Nanobody recognition of a YtkA-like domain

The target was a YtkA-like domain-containing protein from a Planctomycetota bacterium. All structures and outcomes here come from computational prediction, and real binding may differ.

Target sequence: MLLIVFGALASCQSPLPLLRFPSGQAPLNEIFSFEVELVDGPAESVSVNADMPAHGHGMITEPVVIKIDETHYRVDGMMLHMPGYWEIYVEVSRNGQSERFMVPLTLEAWQ

Starting nanobody: QVQLVESGGGLVQAGGTLKLSCAASGSIPKILEMAWYRQAPGKQRELVASIIYDDSTFYADSVKGRFTISKDNAENTLYLRMNSLKPEDTAVYYCKALVKIGGRYHFYWGQGTQVTVSS

A model of the two together, with the target as the first chain:
């Protein structure tokens, strides 16, 4: 276990990435794409995942992250198949270091 | 290439029961999720119930306790047993399947079956 990660994270955290959904919200139980904008400069790579902590479920699809430019990424193949509370995880790798951001999202059952 | 065909709809009095079927045919690779949707006139299509590959299910609050989704993997058939039907359940019911083919995700929809619940 490398505790240097805790020390580095305790000093200063990068700003949360911005998630941009095509119609301002994520659709229920549909394949969709969305964009991730990095606020604190370019990254070597970005990965995205999601789960529902209360249900012990991850996604049933495997999204693909495509670099658009130095600070913009498109996430294809995303699907949030159940309504309720989701946590979207964005992992950003810079200079050989990884930061993991959690973006909460609640999907409504009726729209 | 997957085809979905719904059957079992019809006219029923309030309080009645119907069982919908959705038969999947064609080249059927791994089905990740199957679902029932419904759309009443002038309303948005809504998710009614779904079942994923590990048999986990979801039900809309409006049907919970009255409807049961199930599947028969040997027959590639999805079912929706609808008990205690109400006039507000009147809608065209659609079957939907999520399939992974060659690393890509595809949704397939049936053509729908009408359910009409009279008071």
């Amino acid at each position: 276990m490398l505790l240097i990660v805790f020390g580095a994270l305790a000093s200063c955290q990068s700003p949360l990435p911005l998630l941009r959904f095509p119609s301002g919200q994520a659709p229920l139980n549909e394949i969709f794409s969305f964009e991730v904008e990095l606020v604190d400069g370019p990254a070597e790579s970005v990965s995205v995942n999601a789960d529902m902590p209360a249900h012990g479920h991850g996604m049933i699809t495997e999204p693909v992250v495509i670099k658009i430019d130095e600070t913009h990424y498109r996430v294809d193949g995303m699907m949030l198949h159940m309504p309720g509370y989701w946590e979207i995880y964005v992992e950003v790798s810079r200079n050989g270091q990884s930061e993991r951001f959690m973006v909460p999202l609640t999907l409504e059952a009726w729209q | 290439q997957v085809q979905l065909v719904e059957s079992g709809g019809g006219l029923v009095q309030a309080g009645g029961t119907l069982k919908l079927s959705c038969a999947a045919s064609g080249s059927i690779p791994k089905i990740l999720e199957m679902a029932w949707y419904r759309q009443a006139p002038g309303k948005q299509r809504e998710l009614v119930a779904s079942i994923i590959y590990d048999d986990s299910t979801f039900y809309a609050d409006s049907v919970k306790g009255r409807f049961t989704i199930s599947k028969d993997n040997a027959e590639n058939t999805l079912y929706l047993r609808m008990n205690s039907l109400k006039p507000e359940d009147t809608a065209v019911y659609y079957c939907k399947a999520l399939v992974k083919i060659g690393g890509r995700y595809h949704f397939y929809w049936g053509q729908g079956t009408q359910v009409t619940v009279s008071s």

Residues are numbered sequentially along each chain, not by an antibody scheme. The starting nanobody sat against the target's loops. Its E33, Y37 and K96 hydrogen-bonded to target N29, while framework residues E46 and L47 rested on target W110 and L28. In CDR2, I52 and Y53 met target I60, S56 hydrogen-bonded to H57, and F58 covered M82 and P83. In CDR3, L98, Y105 and F107 lay across target E30, I31, I60, T61 and M79, and K100 formed a salt bridge with E62.

1. The first candidate, E33Q in CDR1 with R104E in CDR3, was predicted to stabilize the complex. Q33 kept the hydrogen bond to target N29 and added packing against I60, while position 104 had no lasting contact in either form. A neutral amide may suit this hydrophobic neighbour better than a carboxylate, although the substitutions were not tested separately. Both were carried forward.

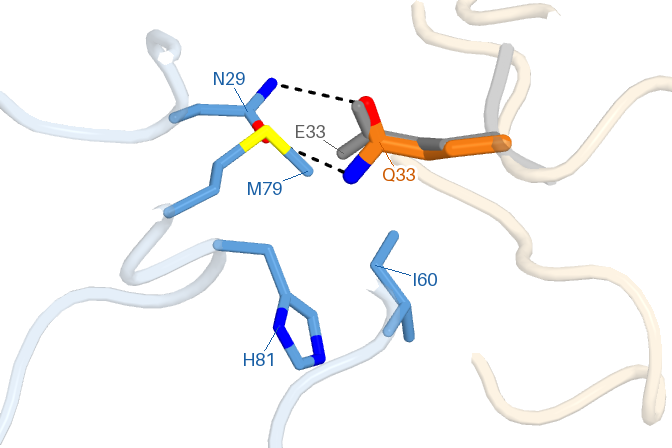
E33Q near target N29, I60, M79 and H81, with the old side chain gray, the new one orange and target residues blue. These views use one predicted model apiece and draw its polar contacts as dashes; some don't hold up in repeat predictions, and the text doesn't count them.

2. With Y53R, S56A and F58L in CDR2, predicted affinity decreased sharply. R53 only grazed target I60 and H57, and A56 lacked the hydroxyl that had bonded to H57. L58 still met M82 and P83, and binder I52 gained contact with H81. Losing aromatic surface and a hydrogen bond together probably outweighed that gain, and the candidate was dropped.

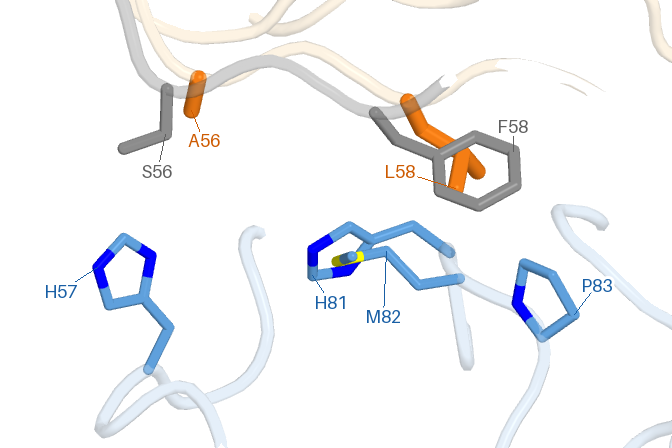
F58L and S56A beside target H57, H81, M82 and P83.

3. A35K, I52M and Y105R, one in each CDR, came out far behind in the prediction. No reliable binding arrangement emerged. A35 had made no regular contact, I52 had touched target I60, and Y105 had lain on I31 and T61 while bonding to the E62 backbone. Replacing that ring with a flexible cation was one plausible cause. None was kept.

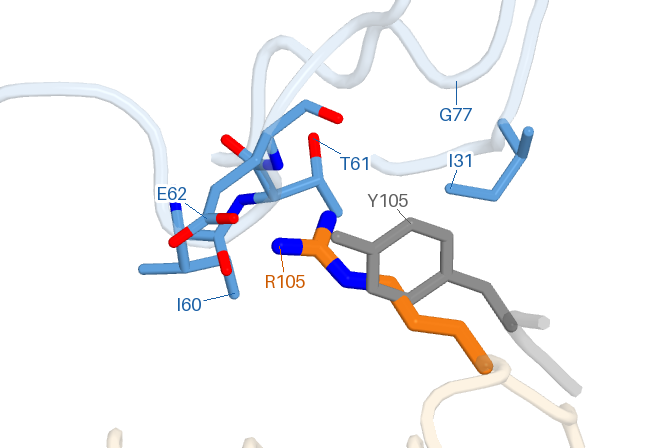
Y105R, overlaid on the earlier pose, with target I31, I60, T61, E62 and G77.

4. Combining K30S in CDR1 with F58Y was predicted to strengthen binding. Binder position 30 stayed clear of the target, and Y58 covered target M82 and P83 as phenylalanine had. Flat rings generally fit well against methionine and proline, but the unchanged contacts did not explain the gain. This became the best design so far.

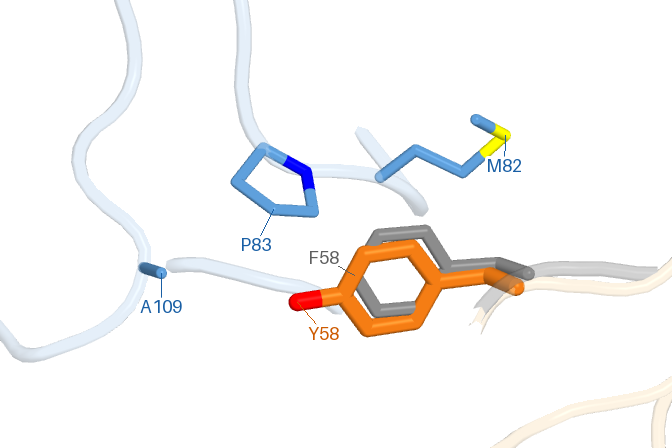
F58Y beside target M82, P83 and A109.

5. Y58L with Y105N was predicted to destabilize the complex severely. The nanobody's placement became uncertain. One tyrosine had covered target M82 and P83, the other I31 and T61, and the smaller replacements presumably offered too little surface for these separate patches. Both tyrosines were retained.

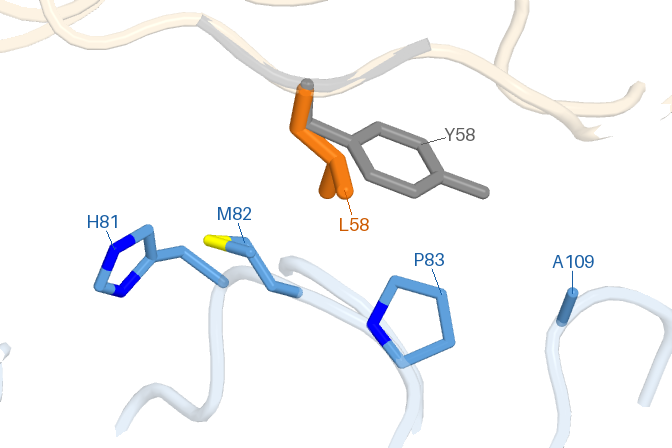
Y58L, superimposed on the earlier pose, near target H81, M82, P83 and A109.

6. Predicted affinity increased with P29G in CDR1 and G102R and F107A in CDR3. Binder positions 29 and 102 had no persistent contact before or after, and A107 gave up the phenylalanine's packing on target E30, I31 and M79. However, L98 now reached I31, Y105 reached G77, and K100 regained its salt bridge to E62. Removing the ring may have let CDR3 settle differently, though no substitution could be credited alone. All three entered the best design so far.

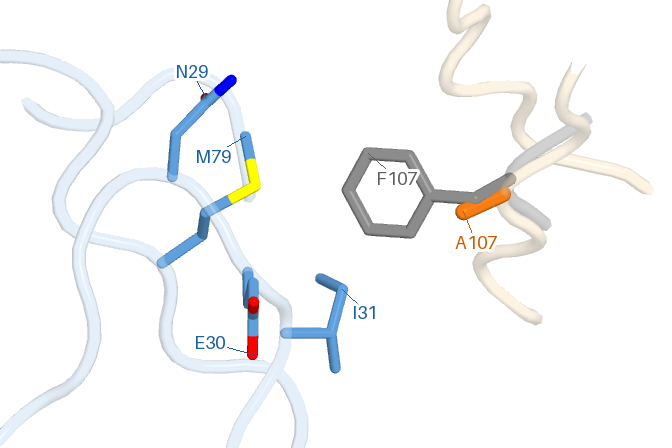
F107A beside target N29, E30, I31 and M79.

7. The CDR2 pair S56R and Y58R was predicted to weaken binding greatly. No dependable pose was found. S56 had by now only brushed target H57, whereas Y58 had covered M82 and P83, a nonpolar patch with no charge to complement arginine. The pair was discarded.

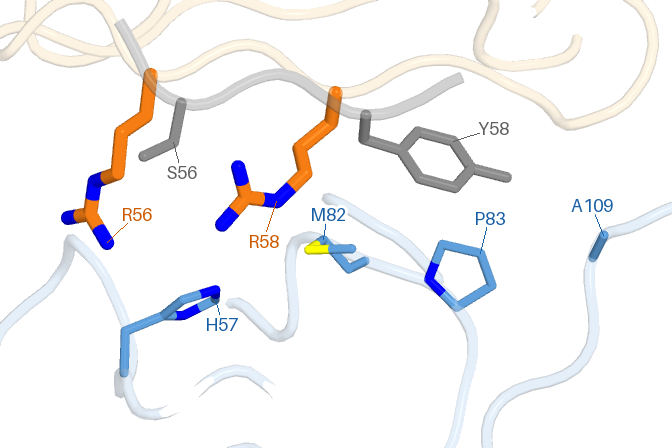
Y58R and S56R near target H57, M82, P83 and A109.

8. Y58W with K96N in CDR3 came out behind in the prediction. The larger ring kept target M82 and P83 and extended to A109, but N96 lost the hydrogen bond to the N29 backbone, probably for lack of reach. Binder L98 gained I60, while the K100 salt bridge and the Y105 contact with G77 disappeared. The CDR3 losses may have masked any benefit from tryptophan. Neither substitution was adopted.

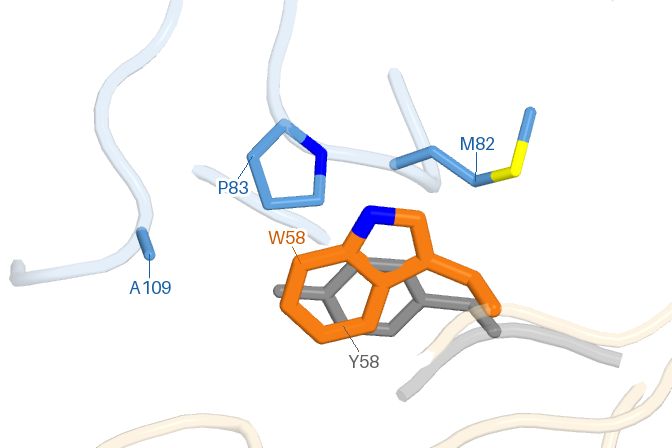
Y58W against target M82, P83 and A109.

9. For I52V, S56R and Y105R, predicted affinity decreased steeply. The complex could not be modelled with confidence. Valine shortened a side chain that had met target I60, R56 added bulk near H57, and R105 replaced the ring spanning I31, T61 and G77. Any of these could have contributed, and the best design so far stood.

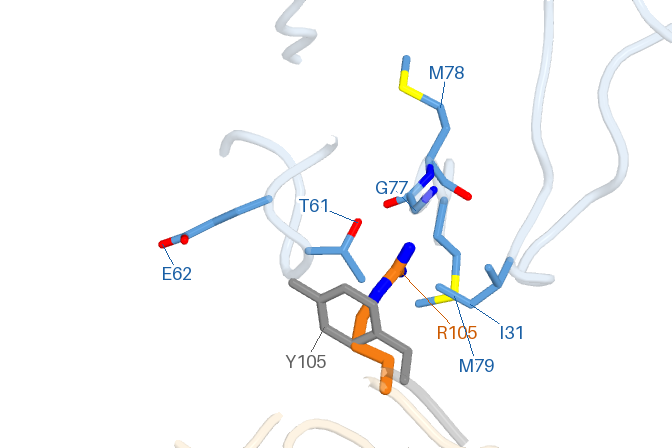
Y105R, placed on the earlier pose, among target I31, T61, E62, G77 and M79.

10. A candidate carrying Y58M and K96Y was predicted to destabilize the complex greatly. Its position on the target was unresolved. Methionine removed the ring from target M82 and P83, and a rigid tyrosine was probably a poor stand-in for the slender lysine that had bonded to the N29 backbone. It was set aside.

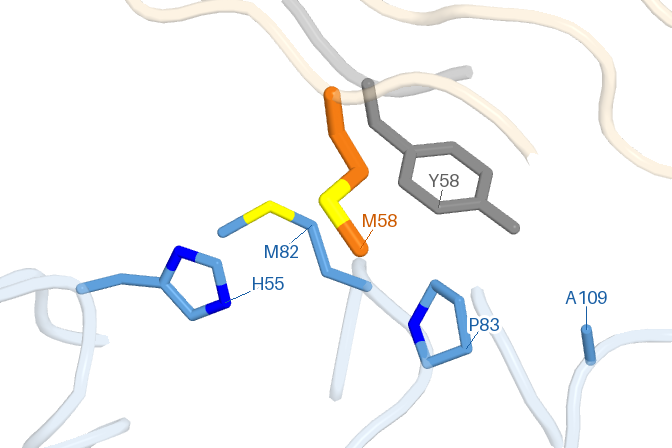
Y58M near target H55, M82, P83 and A109.

11. D54Y in CDR2, together with K100F and Y105D, fell far behind in the prediction. Again there was no trustworthy pose. D54 had scarcely touched target H57, but K100 and Y105 had both held E62. Removing a positive partner and placing aspartate near that glutamate probably made the pairing electrostatically unfavorable. None was carried forward.

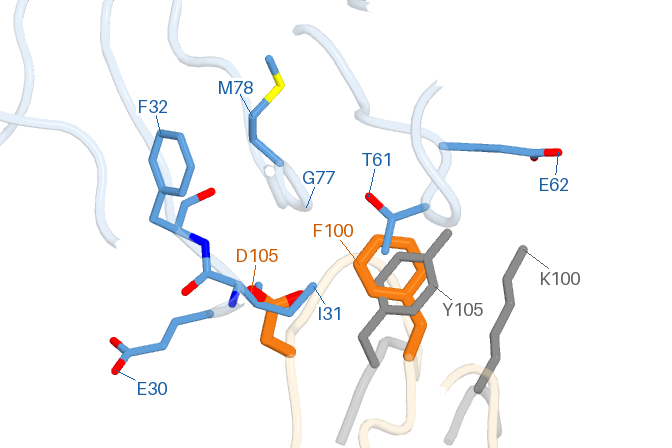
Y105D and K100F, laid onto the earlier pose, near target I31, T61, E62 and G77.

12. Pairing Y58M with K96S was predicted to weaken binding substantially. M58 packed against target H81, M82 and P83, but the short S96 made no lasting contact. As with N96, the bond to the N29 backbone vanished, suggesting that lysine's length mattered, though position 58 had changed in both cases. The best design so far remained.

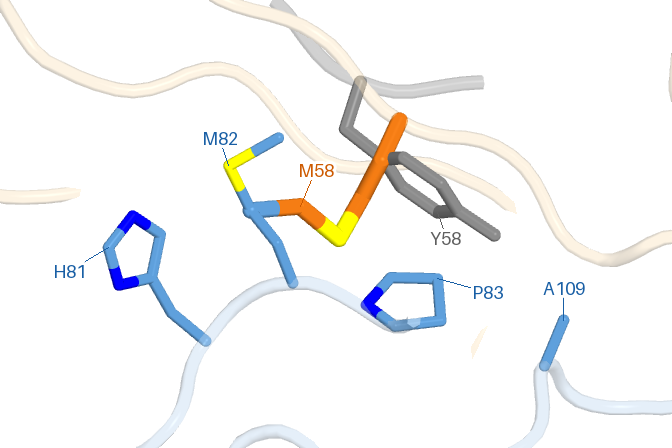
Y58M against target H81, M82, P83 and A109.

13. The adjacent CDR1 substitutions L32R and Q33T brought a large decrease in predicted affinity. Where L32 had only skimmed target I60, R32 hydrogen-bonded to its backbone, and binder E46 picked up contact with W110. T33 still touched I60 but no longer bonded to N29. The new contacts apparently could not replace that bond, and the pair was dropped.

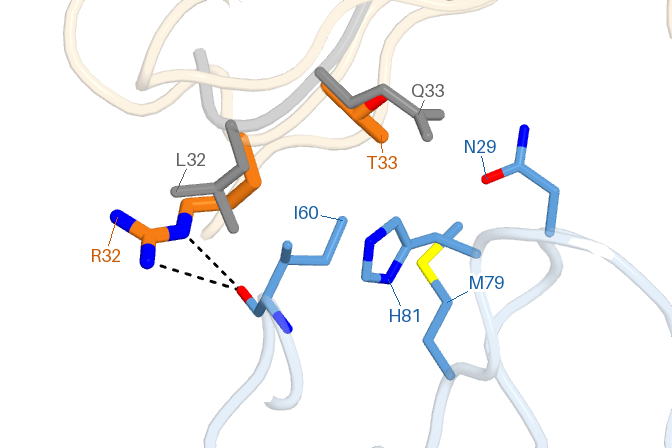
Q33T and L32R near target N29, I60, M79 and H81.

14. Q33L with D54T was predicted to destabilize the complex. L33 packed on target N29 and I60, but its hydrocarbon side chain could not form a hydrogen bond. T54 lost a marginal contact with H57. The result suggested that N29 needed a polar partner as well as a close fit. Neither substitution was retained.

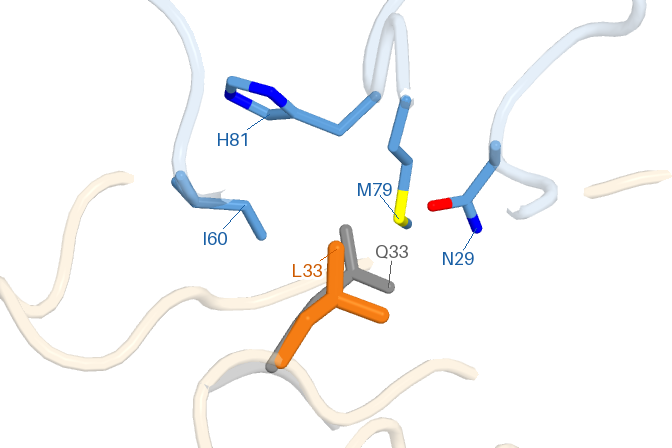
Q33L beside target N29, I60, M79 and H81.

15. Q33H and Y58F together came out far behind in the prediction. No convincing arrangement was obtained. Since F58 had covered target M82 and P83 in earlier designs, histidine was the likelier cause: though polar, its ring may not have reproduced glutamine's fit between N29 and I60. The candidate was not kept.

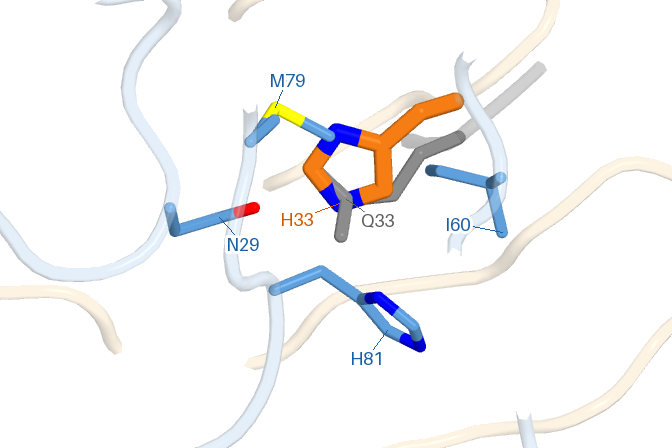
Q33H near target N29, I60, M79 and H81.

16. D54N with L98Y in CDR3 was predicted to weaken binding greatly. N54 lost the faint contact with target H57. Y98 kept leucine's contacts with I31 and M79, added N29 and E30, and hydrogen-bonded to the N29 backbone. These richer contacts did not explain the decline, although the larger ring may have crowded its neighbours. This pair was also discarded.

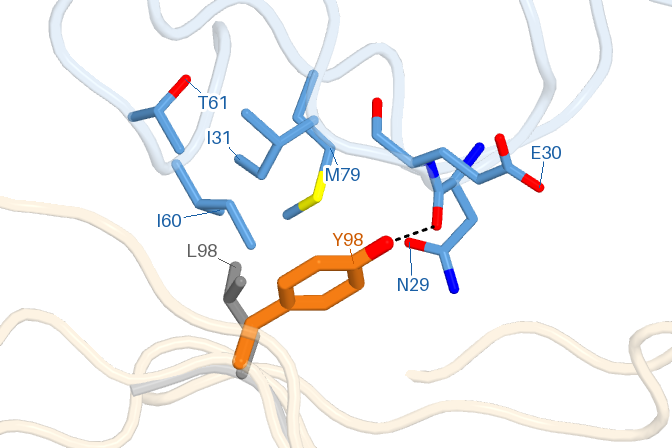
L98Y among target N29, E30, I31, I60, T61 and M79.

The best design overall was candidate 6, carrying P29G, K30S, E33Q, F58Y, G102R, R104E and F107A. It came out far ahead of the starting nanobody in the prediction, with a moderately confident interface.

Final nanobody: QVQLVESGGGLVQAGGTLKLSCAASGSIGSILQMAWYRQAPGKQRELVASIIYDDSTYYADSVKGRFTISKDNAENTLYLRMNSLKPEDTAVYYCKALVKIRGEYHAYWGQGTQVTVSS

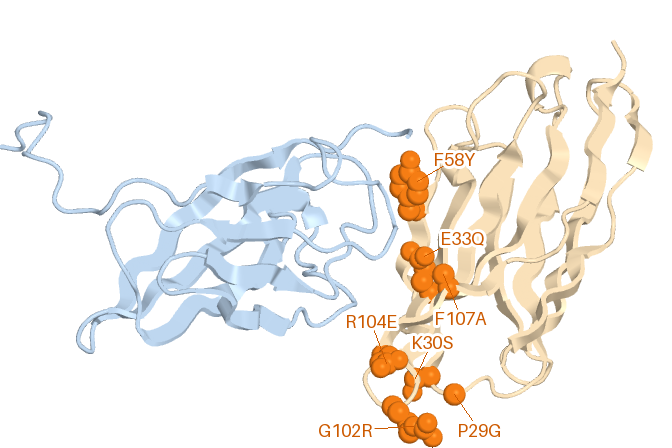
The final complex, with the target pale blue, the binder pale orange and side chains that differ from the start as orange spheres.

The predictions favored a binder that surrounded target N29 with hydrogen-bonding partners: Q33, Y37 and the long K96. Around this polar centre they favored hydrophobic packing, with binder L47 on target L28, I52 and Y53 on I60, and L98 on I31 and M79. Target M82 and P83 were best served by tyrosine at binder position 58. At the other side, Y105 covered I31, T61 and G77 and bonded to the backbone of E62, whose charge was met by K100. A ring at 107 was dispensable.

The changes to avoid, inferred from combined substitutions, were replacing Q33 or K96, removing the ring at 58 or 105, enlarging L98, and putting negative charge near target E62. Extra contacts alone did not ensure stronger predicted binding.